# Shaping a nanobody against a DUF3108 protein

The target, a DUF3108 domain-containing protein from Saccharospirillaceae: MKLISIGLLGLLLSTGSTAANWDLMGTARDPETGSLIYREFHRVNINSDNSKTRVVEYRDEDDELMVIKTLVTPEGRPYLPELEWDDRIQSSTIIGRFNEGIYQQRIDRPDGNTVERAQLSDLQNTVLDAGFDQYLQDRMTDIIDNGRIDFDFLSLGAGRTYAFTAQLQSLNDNTIEVRVAPRSAIIRFFVDPIDLVYDRETLALQRYQGITNFRRDGSIVNAIIEYEYLTNNSTEG

The starting nanobody: DVQLVESGGGLVQPGGSLRLSCAASESIFSNGLMAWYRQGPGEQRELVAVISSSGRTLYADSVKGRFTISRDNAKNMVYLLMSNLRPEDTAVYYCNRLDEEPWGQGTQVTVSS

Computed backbone of the complex, before any changes:
């Protein structure tokens, strides 16, 4: 597998670089080897109706685009955004919509499409992938004060929810460490926990260790993802 | 449609063996923990064994060491090899993703004393 390409002529790639105004970048590495798996580039815009649009580009070690994820978060529902996952390698799309207690995923592939549904029993504590970070940030005082919180996580790839716990592991001068794991002892036996490191003052996520939305050879890929916040400018001048 | 088809049940003497099979649709199989359950006469349905896509397994204490769950990802099949069967193992056996509905018809296992 030859990964290093000359695509770094990309210093000349000002065309199309309008997407280069990223708010943050995550670098995902194999927890065992340290090898680069992918980078994720995030941009968040607030729309005129106060909904938020987050665009995430997932790029491989050669900086080639693998996936574009688009999340639209309505103002009144910050943890259950509408979702599009555009897998440009497999030429497939997942479109996630929430309506009246039902999360529905439609998966379009070159050979056909499928629709899966998950009924959500606890709408106030049900969290989709990108709503995960905001949810834990909003609940961080509860995590610190009580040592744990419980919530339902909607898995992008499974089309169903899993009951999870976020538990305080460590509270340091500069960081808050939280472990997120399935509440079910049976599922916990099969699914590794997610370990998170937050900046104590800003609550910005600094590091994520756990399962990802990617598969390799049928197995879920685990990663350590370190985030760099790309402070560009003051837009409120 | 969700489709689960269990087979391989039958009548067997104590100490005997049976192999149950479960054919599942690709959408059920590829993204889930697959499990076998059983429901004896007048009993609640109980978990028997679970297997992950990578082949990790978990067993109920009552069957540990006697039953083996396995899966064939290429064929979307889950199996339950039951050995050293006892009358208490008499039940309708069902497969499914862990904690999911609906259920298939199941397959009857009867261990006659």
């Amino acid at each position: 597998m030859k990964l290093i390409s000359i695509g770094l002529l990309g210093l000349l790639l000002s065309t199309g670089s309008t997407a280069a105004n990223w708010d943050l970048m995550g670098t995902a590495r194999d927890p065992e080897t340290g090898s680069l798996i992918y980078r994720e580039f995030h941009r968040v815009n607030i729309n005129s109706d106060n909904s938020k649009t987050r665009v995430v580009e997932y790029r491989d070690e050669d900086d080639e685009l693998m996936v574009i994820k688009t999340l639209v978060t309505p103002e009144g529902r910050p943890y259950l955004p509408e979702l599009e996952w555009d897998d440009r390698i497999q030429s497939s799309t997942i479109i996630g919509r929430f309506n009246e207690g039902i999360y529905q995923q439609r998966i379009d592939r070159p050979d056909g499409n499928t629709v899966e549904r998950a009924q959500l029993s606890d709408l106030q504590n049900t969290v989709l992938d990108a709503g995960f970070d905001q949810y834990l940030q909003d609940r961080m005082t509860d995590i610190i004060d009580n040592g744990r919180i419980d919530f339902d996580f909607l898995s992008l790839g499974a089309g169903r929810t899993y009951a999870f716990t976020a538990q305080l592991q460590s509270l340091n001068d500069n960081t808050i460490e939280v472990r997120v794991a399935p509440r079910s002892a049976i599922i916990r036996f099969f699914v590794d926990p997610i370990d998170l490191v937050y900046d104590r003052e800003t609550l910005a996520l600094q590091r994520y260790q756990g399962i990802t939305n990617f598969r390799r050879d049928g197995s879920i890929v685990n990663a350590i993802i370190e985030y760099e916040y790309l402070t560009n400018n003051s837009t409120e001048g | 449609d969700v489709q689960l088809v269990e087979s391989g049940g039958g009548l067997v003497q104590p100490g005997g063996s049976l192999r149950l099979s479960c054919a599942a649709s690709e959408s059920i199989f590829s993204n889930g923990l697959m499990a076998w359950y059983r429901q004896g006469p007048g009993e609640q349905r109980e978990l028997v064994a679970v297997i992950s896509s990578s082949g990790r397994t978990l067993y109920a204490d009552s069957v540990k060491g006697r039953f083996t769950i396995s899966r064939d990802n290429a064929k979307n099949m889950v199996y339950l090899l039951m050995s050293n069967l006892r009358p208490e193992d008499t039940a309708v056996y069902y497969c499914n993703r862990l904690d999911e509905e609906p259920w298939g018809q199941g397959t009857q296992v009867t261990v006659s004393s």

The site centers on a hydrophobic helical patch of the target, I186, I187, F189 and F190, covered by binder residues L33, V50, S52, R56, L58 and L98. Binder N31 hydrogen-bonds to target R215, and binder E100 lies against target R160. Numbering is sequential along each chain, not by an antibody scheme; every residue named here from 109 upward is the target's, and the rest are the binder's.

All structures and binding effects below are computed predictions, not laboratory measurements. Each mutant is made from, and compared with, the incumbent, the best design so far.

## The helical patch and R160

What follows from L33->F in CDR1, where leucine touches target I187 and F190, together with E100->Y in CDR3, beside target R160?

The mutant ranks far worse and cannot be placed reliably on the target. Either ring might crowd the interface, but their effects cannot be separated.

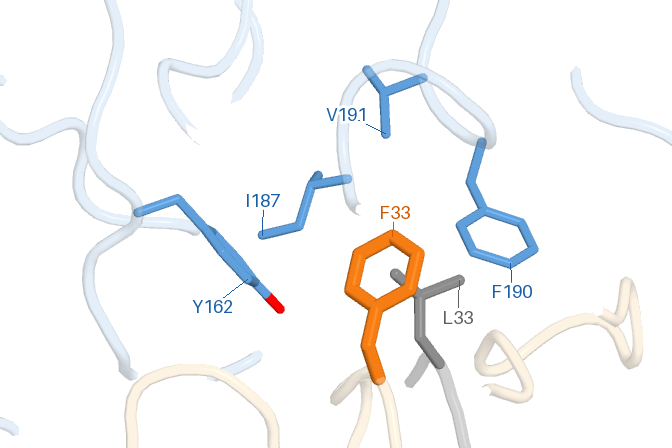
L33->F near target I187 and F190, with the old side chain gray, the new one orange and target residues blue. Dashes in these pictures mark polar contacts in a single prediction; the text counts only contacts that most of the models share.

S27 grazes target E116, S53 grazes R215 and G218, L58 covers I186, F189 and F190, and E100 meets R160. How do S27->N, S53->N, L58->V and E100->L fare?

Computed binding goes down, and the pose is uncertain. Valine's shorter reach and the lost negative charge near R160 are both plausible causes.

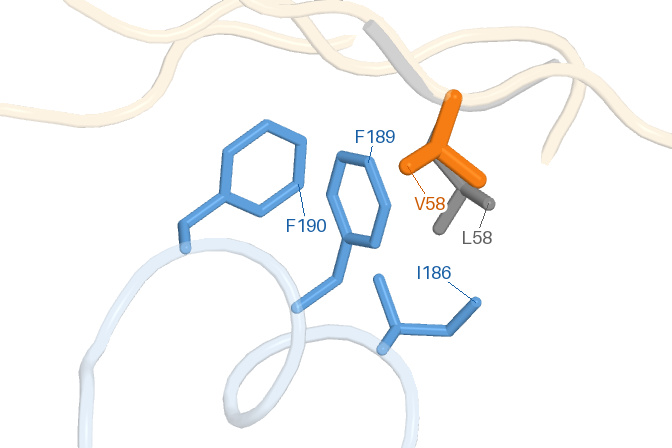
L58->V beside target I186, F189 and F190.

What about S53->D and E100->D, which put aspartates near target R215 and against R160, respectively?

The modelled interaction gets stronger, and this mutant becomes the incumbent. D100 forms a salt bridge with R160, and binder R97 gains a hydrogen bond to the backbone of target A158, while D53 has no steady partner. The shorter acid may seat CDR3 better, though neither replacement is tested alone.

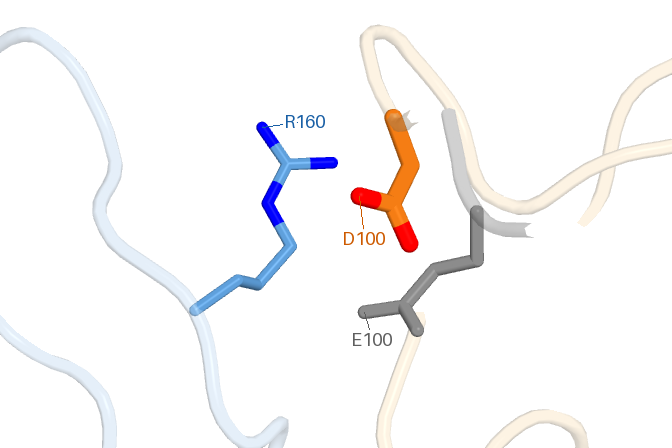
E100->D beside target R160.

N31 now rests on target A158, S52 on F190 and D100 on R160, while T57 brushes F189 and F190. What do N31->I, S52->W, T57->W and D100->E do?

They are strongly disfavored by the calculation, which finds no dependable pose. One possibility is that tryptophan cannot fit where the small S52 meets F190.

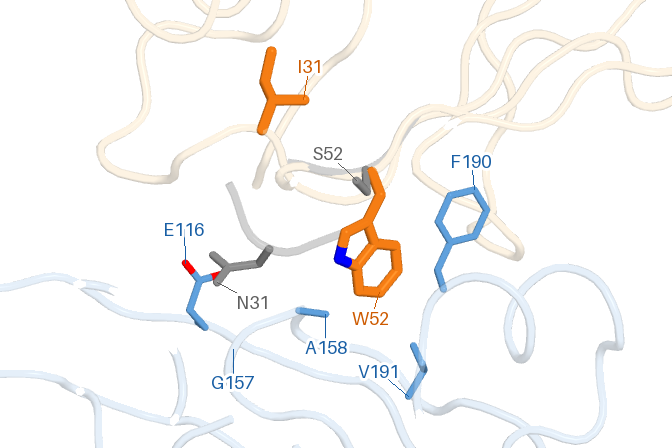
S52->W and N31->I, overlaid on the earlier pose, with target E116, A158 and F190.

S30 and G32 lack steady contacts, R56 lies on target F189 and F190 and hydrogen-bonds to the F189 backbone, and D100 pairs with R160. What comes of S30->R, G32->A, R56->K and D100->E?

The ranking is about the same, so the incumbent stays. K56 reproduces arginine's contacts, A32 finds no partner, and E100 touches R160 without the salt bridge. R30 pairs with target E116 but approaches the positive R109, so attraction and repulsion may cancel.

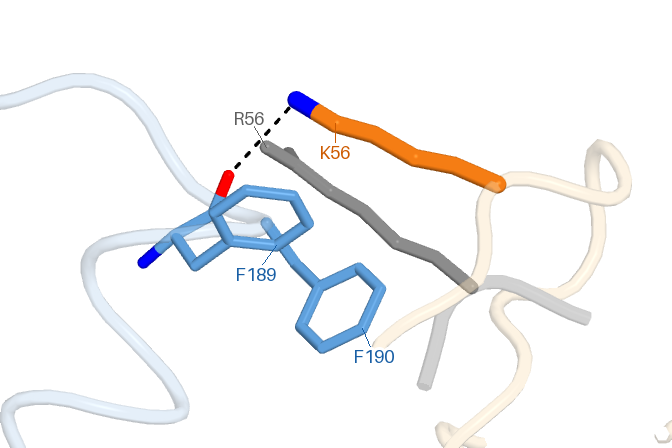
R56->K beside target F189 and F190.

D99 hydrogen-bonds to target R160 through its own backbone, and D100 pairs with the same arginine. How does the design respond to D99->G and D100->S?

The predicted effect is negative. G99 keeps the backbone bond, but S100 only skims R160. Removing both acids may weaken attraction to the arginine, and glycine may loosen the loop.

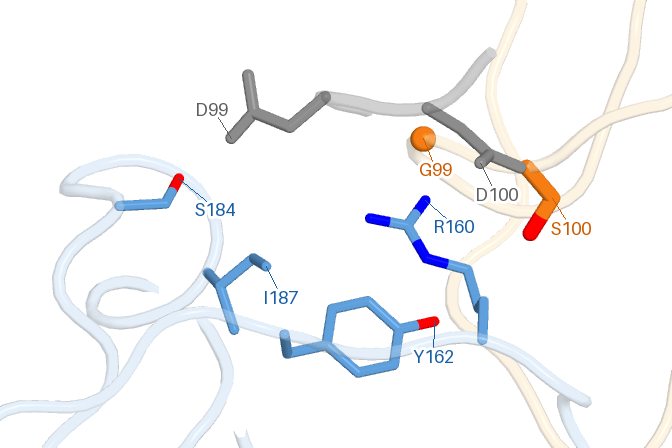
D99->G and D100->S with target R160, S184 and I187.

Suppose D100->S, at target R160, comes instead with R56->K, at F189 and F190?

Computed binding is essentially unchanged, and the incumbent remains. K56 again preserves the contacts, S100 hardly reaches R160, and binder L33 loses touch with I187. The salt bridge thus seems dispensable here, which points to G99, or the double loss of charge, in the previous mutant.

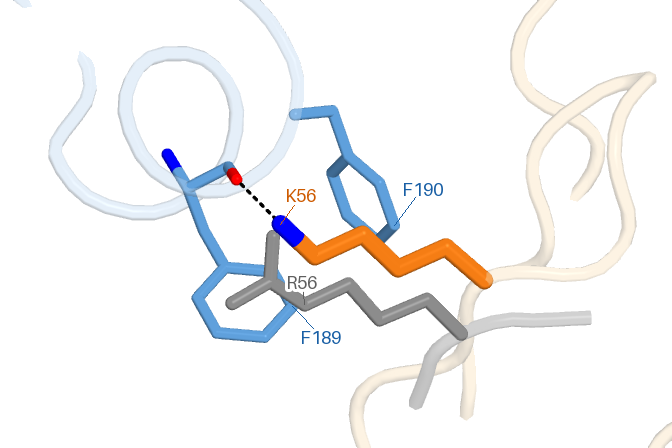
R56->K with target F189 and F190.

## CDR1 and the surface around A158

N31 leans on target A158, and L33 on I187 and F190. What happens with N31->F and L33->F?

The mutant ranks about level and is not kept. F33 adds target Y162 to leucine's partners, F31 makes only glancing contacts, and R97 gains a backbone hydrogen bond to R160. However, D99 and D100 lose their bonds to R160, and R56 its packing against F189. Gains may offset losses; evidently F33 can be accommodated in some settings.

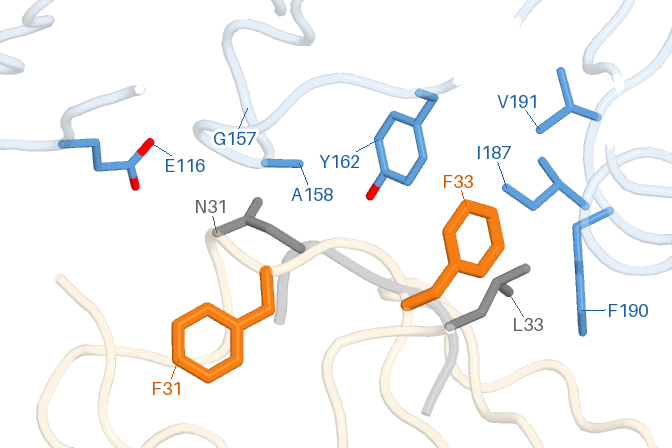
L33->F and N31->F near target A158, Y162, I187 and F190.

R97 touches target A158 and R160 and hydrogen-bonds to the A158 backbone. What is the effect of R97->I with L33->V, at I187 and F190?

Computed binding goes down sharply, with no trustworthy placement. Isoleucine's side chain cannot donate a hydrogen bond and valine may fall short of the helix; either could be responsible.

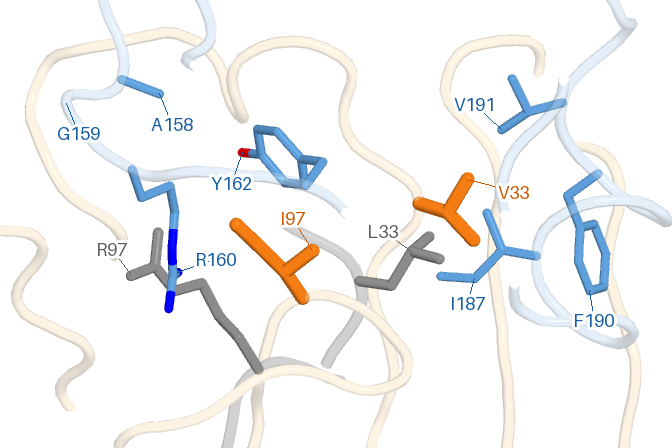
L33->V and R97->I with target A158, R160, I187 and F190.

## CDR2 and the surface around F190

S27 grazes target E116, R56 and L58 both cover F189 and F190, and D100 pairs with R160. Where do S27->A, R56->A, L58->P and D100->G leave the design?

It ranks far worse, and its pose is unresolved. Trimming two side chains from the aromatic patch probably costs packing, and proline may also distort the backbone.

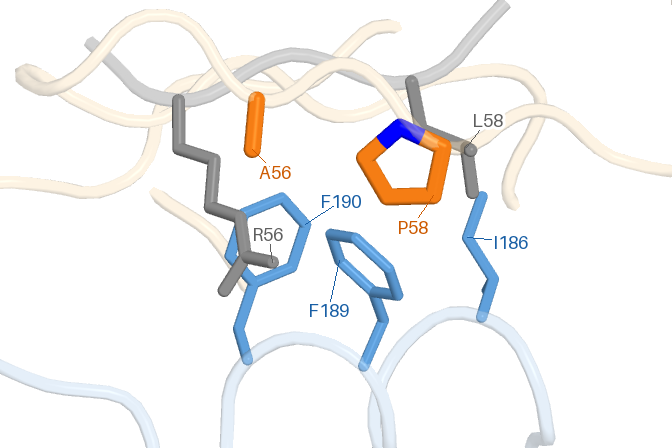
L58->P and R56->A beside target I186, F189 and F190.

S30 and S54 have no steady partners, while R56 holds target F189 and F190 and T57 brushes them. What results from S30->L, S54->W, R56->K and T57->I?

This mutant is favored by the calculation, and all four replacements enter the incumbent. W54 lies against target F190 and I220, K56 retains the old contacts, and L30 and I57 touch the target only lightly. Hydrophobic surface buried by tryptophan is the likeliest explanation, although it is not isolated.

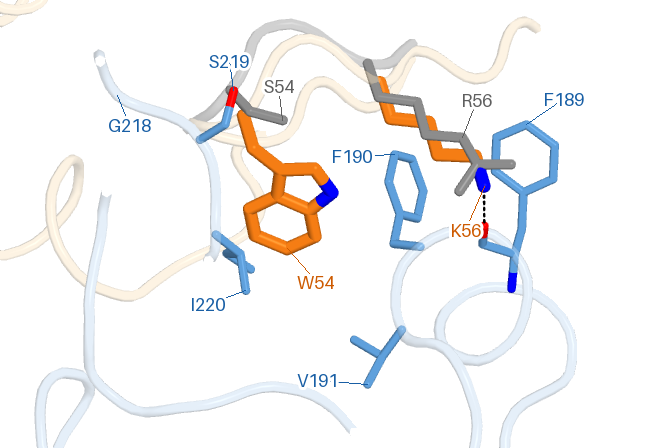
R56->K and S54->W near target F189, F190 and I220, with the old binder overlaid on the new pose.

S52 sits against target F190, and L58 against F189 and F190. How are S52->N and L58->E received?

The modelled interaction gets much weaker, and no reliable arrangement emerges. Burying a carboxylate against phenylalanines is probably costly, and asparagine may crowd position 52.

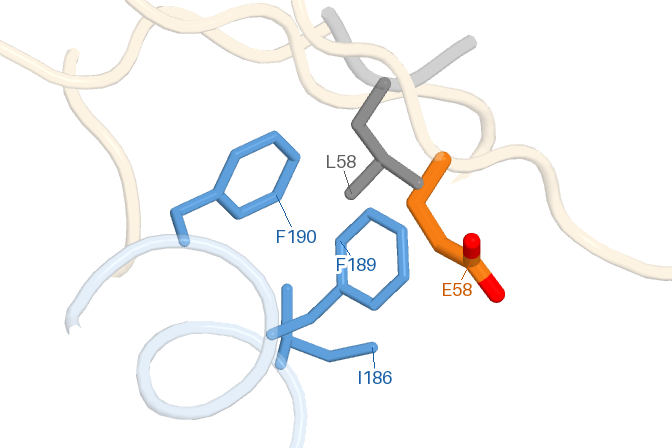
L58->E beside target I186, F189 and F190.

## The flanking arginines and I187

In the incumbent, D53 forms a salt bridge with target R215, and D99 only grazes R160. What do D53->K and D99->Q bring?

The predicted effect is strongly negative. Q99 gains a backbone hydrogen bond to R160, a hydrogen bond to S184 and contact with I187. But K53 puts a positive charge near R215, and W54 loses contact with F190, so the charge reversal probably outweighs those gains.

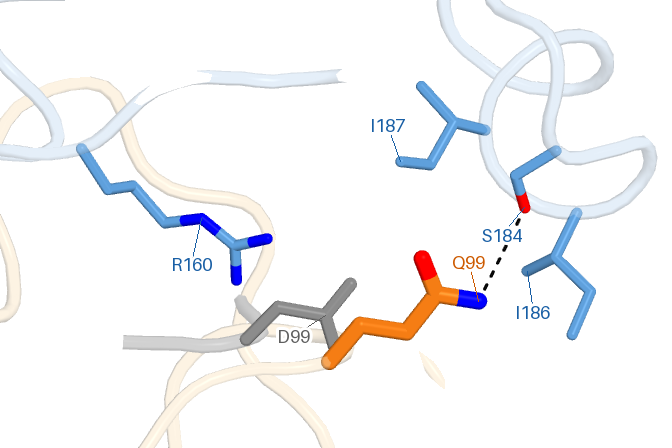
D99->Q with target R160, S184 and I187.

L30 lightly touches target R109, and L33 rests on F190. What about L30->Q with L33->V?

The mutant ranks far worse, without a credible pose. Both mutants carrying V33 fare this way, suggesting that the short, branched valine suits the helix poorly, though each has another replacement.

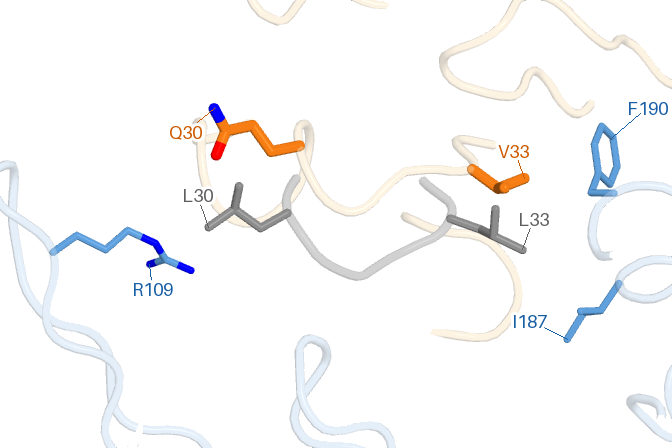
L30->Q and L33->V with target R109, I187 and F190.

N31 skims target G157 and A158, as D99 does R160. How do N31->V and D99->E compare with the incumbent?

Computed binding goes up, and both are carried forward. E99 makes a backbone hydrogen bond to R160, hydrogen-bonds to S184 and lies against I187, whereas V31 merely brushes R215. The extra methylene likely supplies the reach. Q99 makes the same contacts, which further implicates K53 in that mutant's decline.

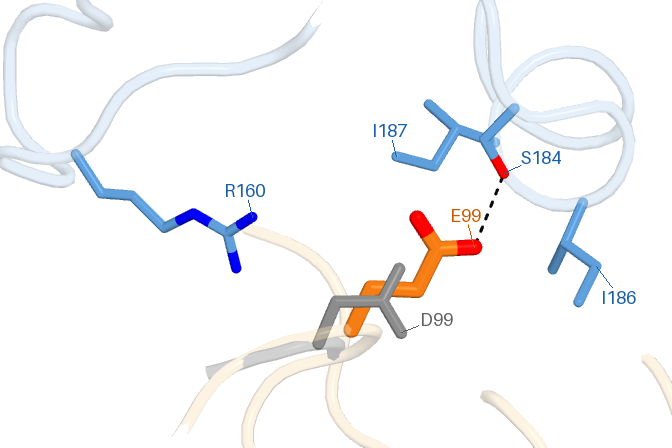
D99->E with target R160, S184 and I187.

V31 just reaches target R215, and G32 has no steady contact. What changes with V31->N and G32->A?

The predicted effect is about neutral, and the incumbent stands. N31 also just reaches R215 and A32 stays free, while binder S27 and L98 gain contacts with E116 and I187, respectively. Since restoring asparagine seems to cost little, E99 probably explains the preceding gain.

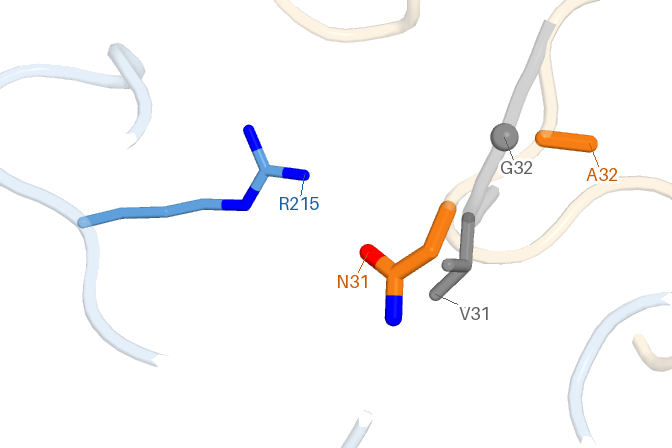
V31->N and G32->A near target R215.

I28 rests on target R109, L33 on I187 and F190, S52 on F190, and L98 on I186, with its backbone bonded to R160. What follows from I28->L, L33->Y, S52->Y and L98->I?

The combination is heavily disfavored by the calculation, and no dependable contacts are available to explain why. Two tyrosines may compete for limited room around F190.

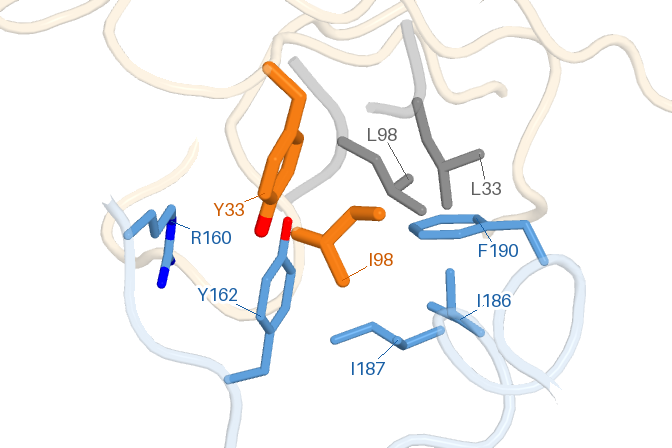
L98->I and L33->Y with target R160, I186, I187 and F190.

## What this target wants

The best design carries S30->L, N31->V, S53->D, S54->W, R56->K, T57->I, D99->E and E100->D. It ranks far better than the start, and its interface is predicted with moderate confidence.

Its sequence: DVQLVESGGGLVQPGGSLRLSCAASESIFLVGLMAWYRQGPGEQRELVAVISDWGKILYADSVKGRFTISRDNAKNMVYLLMSNLRPEDTAVYYCNRLEDEPWGQGTQVTVSS

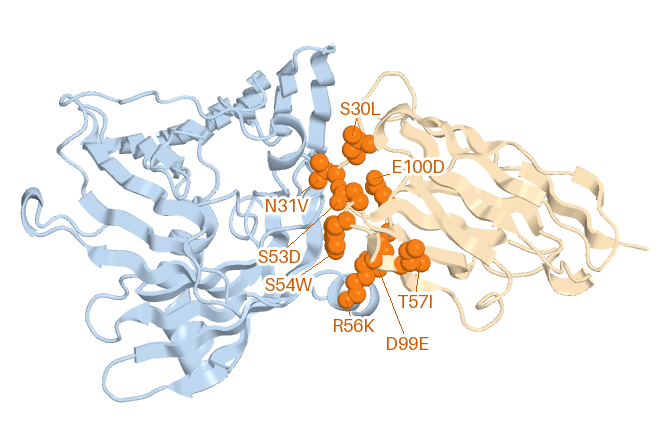
The whole complex, with the target pale blue, the binder pale orange and side chains that differ from the start as orange spheres.

The predictions favor a largely hydrophobic enclosure for target F190, built from binder L33, V50 and L58, a small S52, and a large W54 that extends to target V191, S219 and I220. Position 56 accepts arginine or lysine, either of which hydrogen-bonds to the F189 backbone. Binder L47 and L98 cover target I186.

Around this core, they favor acids near the target's arginines: D53 at R215, and E99 and D100 at R160, with E99 long enough to reach S184 and I187. Binder R97 bonds to the A158 backbone. Positions 30 to 32 appear more permissive, and position 100 can tolerate glutamate or serine.

The calculations disfavor mutants with valine at 33, larger residues at 52, a positive charge at 53, valine, proline or glutamate at 58, or neither acid at 99 and 100. Each of these comes with other replacements, so the individual lessons remain inferences.